Mutating a minibinder against a CBS domain-containing protein

The target is a CBS domain-containing protein from Actinomycetes.

Target sequence: MTPLVAEVMLASPIVLDGSATVDEVRTVFASSHVHMVLLTSSGHVGEPLLGTLVREDLLGPEGARGAVLPHARLAGRTVGADLLADDVRRSMQAAGQRRAAVVDGDGLLLGLLCLKHHGGGFCTDAGVASRRAARRSDADQTKAVSRAPRT

Starting binder sequence: SLEEKIISYLKEIIELKKNPEKTTDKDIDELVKKVFSESKAGKFIYKEYKKLVKEGKLTKEEKLSILINQLKQLAQNVSPELYEEVVKELQ

All structures and binding effects described here come from computation, and none has been measured.

Problem. Does S65I, in the binder's fourth helix, reduce its predicted affinity for the target?

Solution. Yes, it reduces it. Binder Ser65 rests against Pro70, in a target helix, and isoleucine touches the same residue without finding another partner. A nonpolar side chain would seem to suit a proline ring, so the contacts do not explain the loss. The starting design stays.

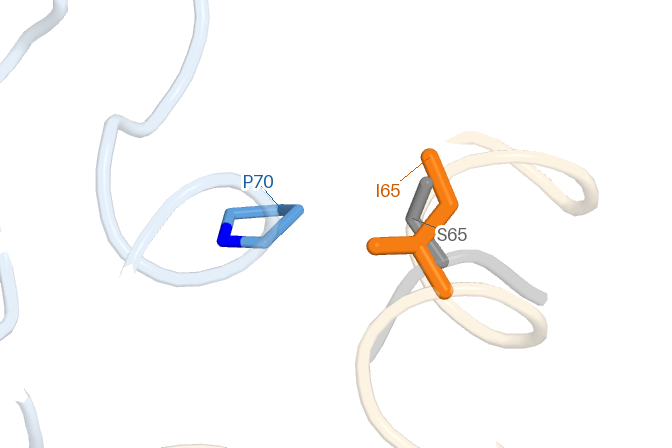
S65I beside target Pro70, with the old side chain gray, the new one orange and target residues blue. Only one of the repeated predictions is pictured each time, with dashes for its possible hydrogen bonds; the text follows the consensus of the predictions, so the two can differ.

Problem. Is I66F, also in the fourth helix, a predicted gain, loss or wash?

Solution. A large gain. Like isoleucine, phenylalanine lies against target Leu69 and Pro70, but its broad ring probably covers this nonpolar patch better. The interface also shifts. Binder Glu48 trades a hydrogen bond to the target's Ser19 backbone for one to target Ser41. Binder Gln73 gains contact with target Arg73 and a hydrogen bond to the target's Leu74 backbone, while binder Leu58 and Glu62 ease away from Pro70. I66F is carried forward.

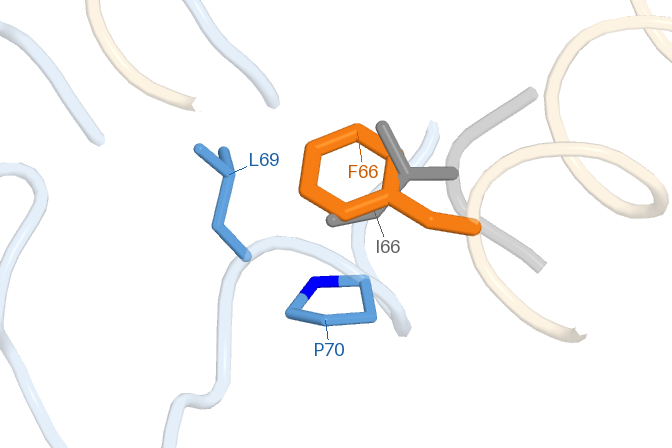
I66F with target Leu69 and Pro70.

Problem. Would the E62Q candidate be expected to bind less well than the best design so far?

Solution. Yes, far less well. Glu62, in the binder's fourth helix, only grazes target Arg65, Gly66, Ala67 and Pro70. Glutamine hydrogen-bonds to the Arg65 backbone and leans on Pro70, but binder Gln76 loses its hydrogen bond to target Arg73. Removing a negative charge near Arg65 may also cost something, although glutamate forms no salt bridge there.

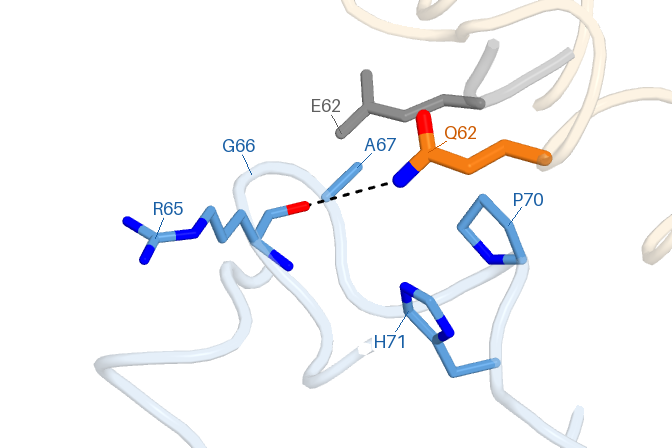
E62Q with target Arg65, Gly66, Ala67, Pro70 and His71.

Problem. Is the L52Y candidate, mutated in the third helix, predicted to bind more strongly?

Solution. No, it appears to bind much more weakly. Binder Leu52 fits against target Ser19 and Leu69. With tyrosine, the complex cannot be modelled reliably, so its contacts are unknown. The longer, rigid side chain may fit poorly where a compact, branched one sits well.

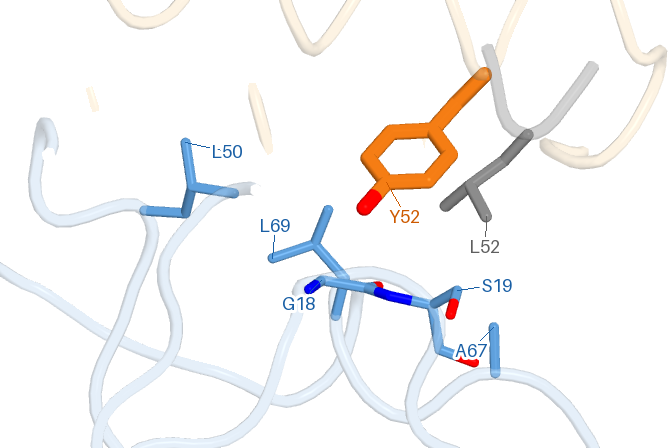
L52Y with target Gly18, Ser19, Leu50, Ala67 and Leu69.

Problem. Does A41F, in the third helix, lower the binder's computed affinity?

Solution. No, it leaves it about as is. Binder Ala41 hardly reaches target Leu74, whereas phenylalanine meets target Leu49, Leu74, Val103 and Gly107. Binder Lys40 also gains a hydrogen bond to the target's Gly105 backbone. This largely nonpolar site accepts the ring, but the contacts leave the lack of benefit unexplained. The mutation is not kept.

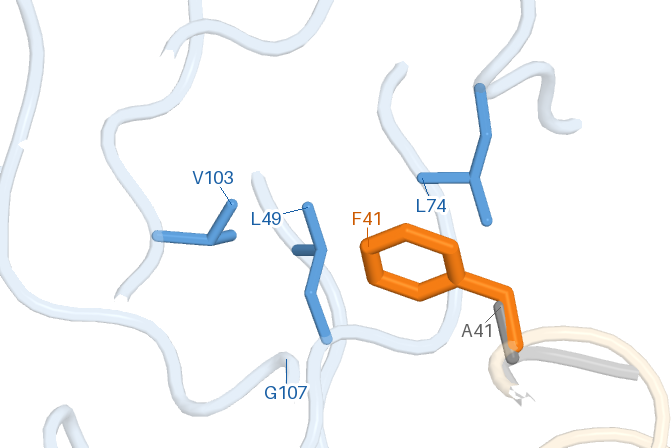
A41F with target Leu49, Leu74, Val103 and Gly107.

Problem. A quick check on E48F, in the third helix: is the prediction a gain, a loss or a wash?

Solution. A large loss. Binder Glu48 lies along target Gly18, Leu50 and Leu69 and hydrogen-bonds to target Ser41. The phenylalanine candidate has no dependable modelled placement. The site probably suits glutamate's combination of a slim carbon stem and a polar tip, whereas the ring is wider and cannot make that hydrogen bond.

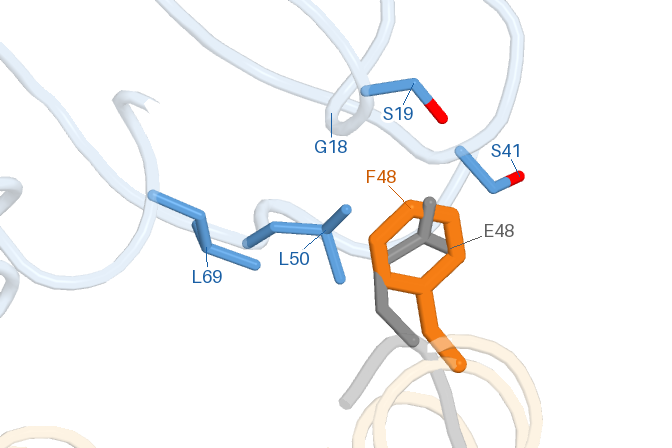
E48F with target Gly18, Ser19, Ser41, Leu50 and Leu69.

Problem. Would N69W, in the fourth helix, give weaker predicted binding than the best design so far?

Solution. Yes, much weaker. Binder Asn69 hydrogen-bonds to the target backbone at Pro70 and Ala72, where a helix gives way to a loop. With tryptophan, the binder's position on the target becomes uncertain. A bulky indole probably cannot reproduce the bonding geometry of a small amide.

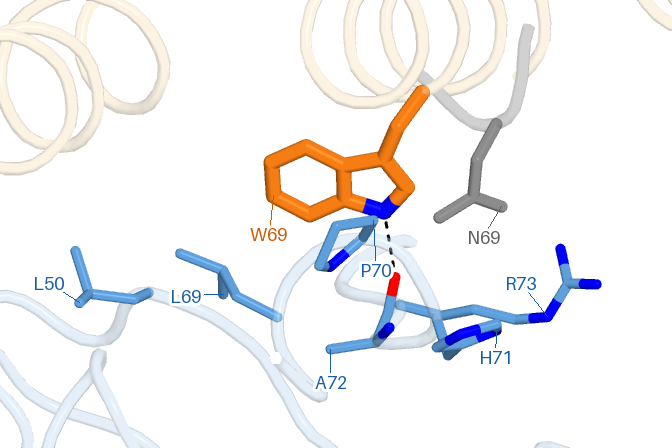
N69W with target Leu50 and Leu69 through Arg73.

Problem. Is the E62K candidate predicted to bind more strongly?

Solution. No, it appears far weaker. Binder Glu62 makes only light contact around target Arg65, yet lysine leaves the complex without a trustworthy model. Reversing the charge may create repulsion with that arginine. Since neutral glutamine also fares badly, the loss of the acid may matter in itself.

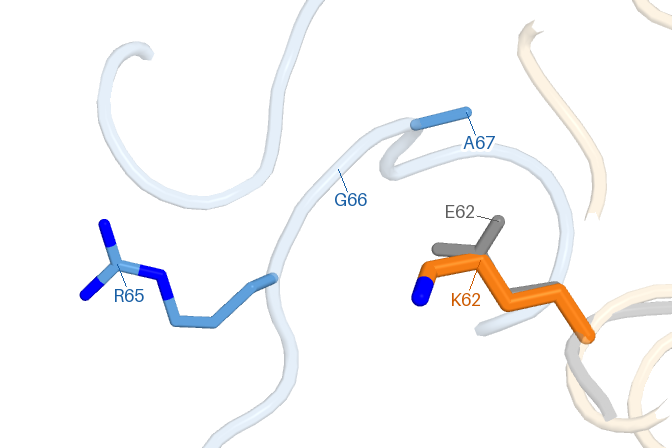
E62K laid onto the earlier design's pose, with target Arg65, Gly66 and Ala67.

Problem. Does F44L, in the third helix, reduce the binder's predicted affinity?

Solution. Yes, sharply. Binder Phe44 sits against Pro48 in a target loop, and with leucine no convincing binding arrangement emerges. Aromatic faces pair well with proline rings, and leucine, though still hydrophobic, probably lacks the necessary reach or flat surface.

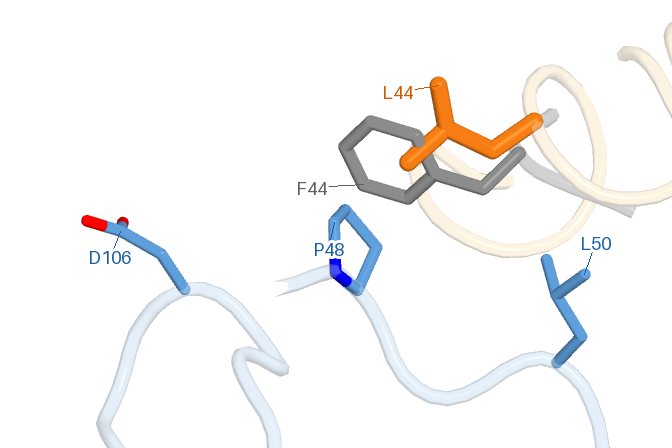
F44L with target Pro48, Leu50 and Asp106.

Problem. Does N69T come out as a computed gain, loss or wash?

Solution. A loss, though milder than with tryptophan. Threonine merely brushes target Pro70 and Ala72, without the backbone hydrogen bonds made by binder Asn69. Together, these candidates suggest that the position depends on asparagine's particular length and amide geometry, and that a polar group alone is insufficient.

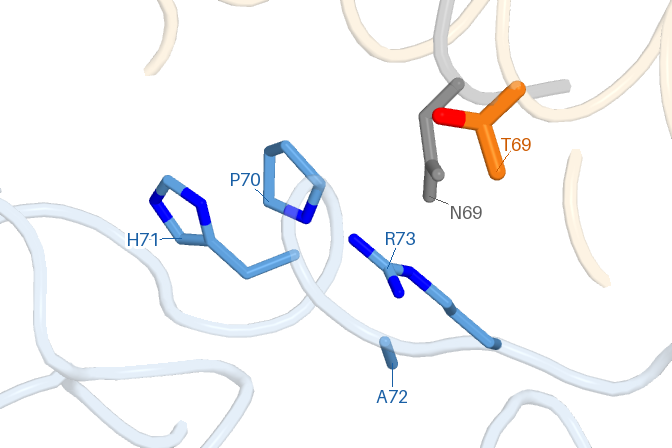
N69T with target Pro70, His71, Ala72 and Arg73.

Problem. Would the E62R candidate be expected to bind less well than the best design so far?

Solution. Yes, far less well. Arginine replaces binder Glu62, with its slight contacts near target Arg65, and the resulting complex is too uncertain to interpret. Glutamine, lysine and arginine all remove the negative charge and all lose heavily. This suggests an electrostatic role for glutamate, though it could also help stabilize the binder's own helix.

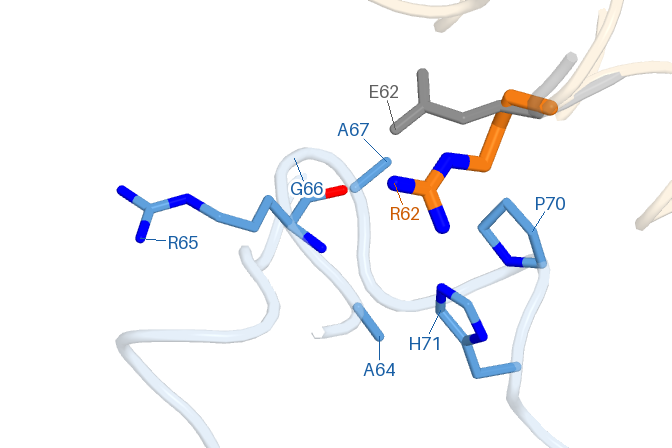
E62R laid onto the earlier design's pose, with target Ala64 through Ala67, Pro70 and His71.

Problem. Is the L52M candidate predicted to bind more strongly?

Solution. No, it appears to bind more weakly. Binder Leu52 nestles against target Ser19 and Leu69, while methionine only skims target Gly18, Ala67 and Leu69. Binder Glu48 also loses its hydrogen bond to target Ser41. With tyrosine losing too, leucine's shape seems to matter beyond its hydrophobicity.

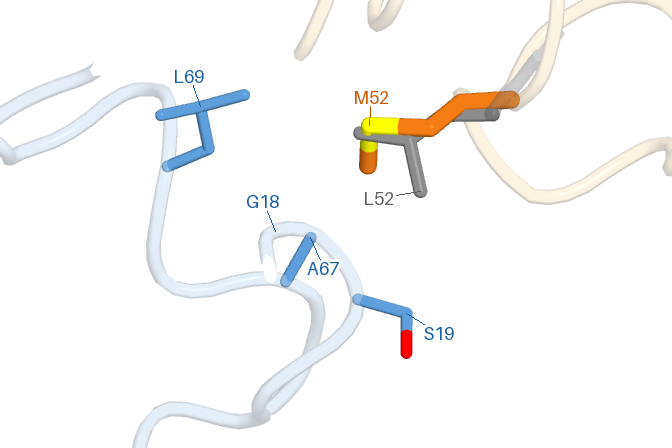
L52M with target Gly18, Ser19, Ala67 and Leu69.

Problem. Does S65I, made on the design carrying I66F, reduce the predicted affinity?

Solution. No, it raises it. In this background, binder Ser65 scarcely touches target Pro70, while isoleucine settles against Pro70 and His71. Binder Lys40 also makes closer contact with target Asp106. The same mutation is unfavorable in the starting design, so the neighboring Phe66 probably shifts the interface enough for isoleucine to cover useful surface. S65I joins I66F in the best design so far.

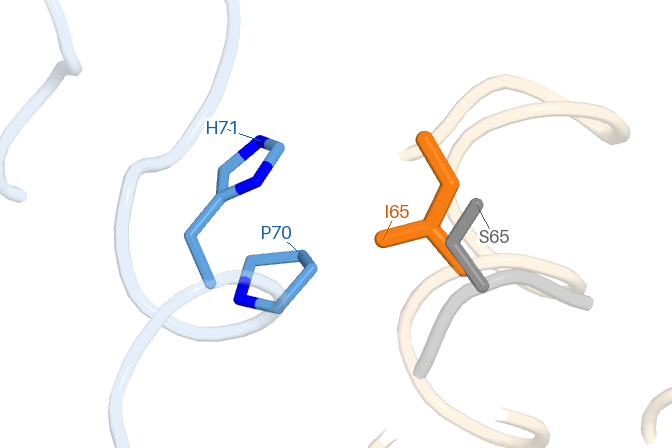
S65I with target Pro70 and His71.

Problem. A quick check on K40N, in the third helix: predicted gain, loss or wash?

Solution. A wash. Binder Lys40 lies against Asp106, in a target loop, and forms a salt bridge with it. The shorter, neutral asparagine keeps no consistent target contact. The salt bridge thus seems to contribute little, perhaps because water competes for the charged groups. Lys40 stays.

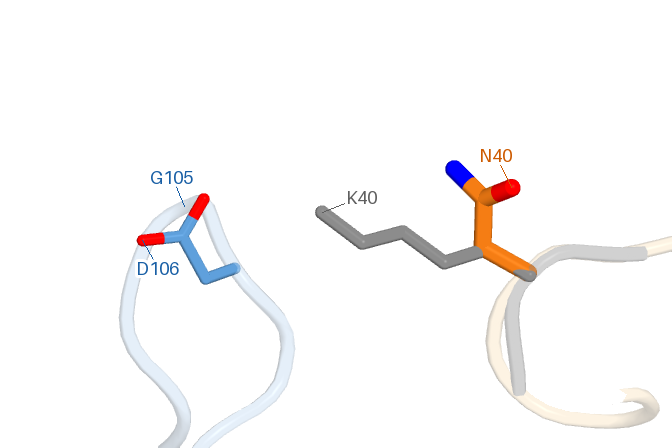
K40N with target Gly105 and Asp106.

Problem. Would K57R, in a binder loop, give weaker computed binding than the best design so far?

Solution. No, about the same. Binder Lys57 lightly touches target Ser19 and Ala67. Arginine preserves the charge and adds a hydrogen bond to the Ser19 backbone, but fixing a flexible side chain in place may cost about as much as the bond provides. The mutation is not kept.

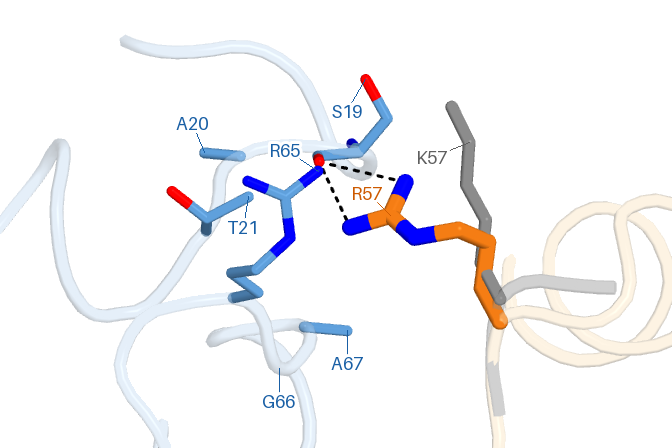
K57R with target Ser19, Ala20, Thr21 and Arg65 through Ala67.

Problem. Is the K40Y candidate predicted to bind more strongly?

Solution. No, it appears comparable. Tyrosine stays against target Asp106, replacing the salt bridge of binder Lys40 with a hydrogen bond to the Asp106 backbone. Since lysine, asparagine and tyrosine perform alike, this position appears tolerant. Lys40 again stays.

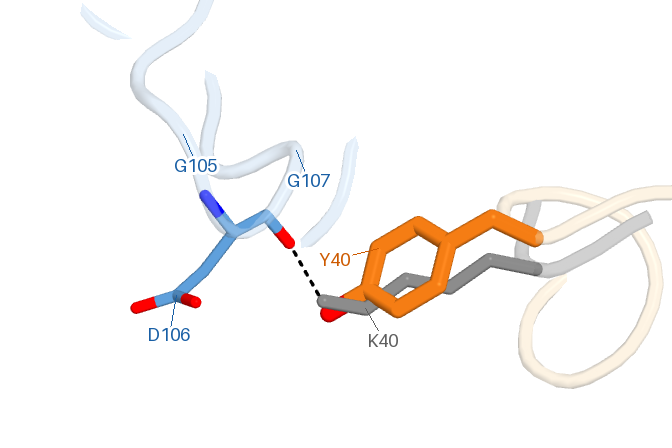
K40Y with target Gly105, Asp106 and Gly107.

Problem. Does Q73V, in the fourth helix, reduce the binder's predicted affinity?

Solution. Yes, greatly. Binder Gln73 lies against target Arg73 and Ala75 and hydrogen-bonds to the loop backbone at Leu74 and Ala75. Valine retains only the nonpolar contact with Ala75, and binder Lys40 loosens against target Asp106. New contacts from binder Leu52 to target Ala67 and from binder Leu58 to target Pro70 do not compensate. The loop probably needs a longer, polar partner.

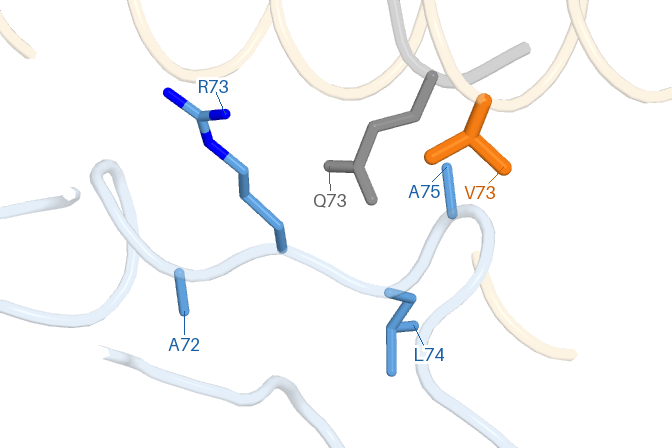
Q73V with target Ala72, Arg73, Leu74 and Ala75.

The best design overall is S65I+I66F. It has a confidently modelled interface and is predicted to bind far better than the starting design.

Final binder sequence: SLEEKIISYLKEIIELKKNPEKTTDKDIDELVKKVFSESKAGKFIYKEYKKLVKEGKLTKEEKLIFLINQLKQLAQNVSPELYEEVVKELQ

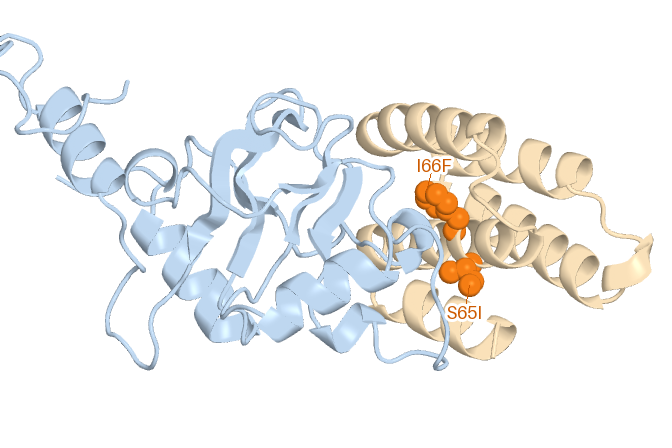
The final complex, with the target pale blue, the binder pale orange and the side chains changed from the start as orange spheres.

The predictions favor close nonpolar coverage of the target's Leu69, Pro70 and His71. On the binder, that means phenylalanine at 66, isoleucine at 65 once Phe66 is present, and leucine at 52. They also favor the aromatic Phe44 against target Pro48. Binder Ile45 touches target Leu50, but its importance is untested.

Around this patch, the predictions favor polar side chains of suitable reach: binder Glu48 for target Ser41, Asn69 for the target backbone at Pro70, and Gln73 for the target backbone at Leu74 and Ala75. Binder Gln76, also untested, hydrogen-bonds to target Arg73. Glutamate is preferred at binder position 62 despite its faint contacts, while positions 40, 41 and 57 tolerate the substitutions tried without benefit.

The changes they disfavor in the binder are bulky rings at 48, 52 or 69, methionine at 52, leucine at 44, short β-branched residues at 69 or 73, and removal or reversal of the charge at 62.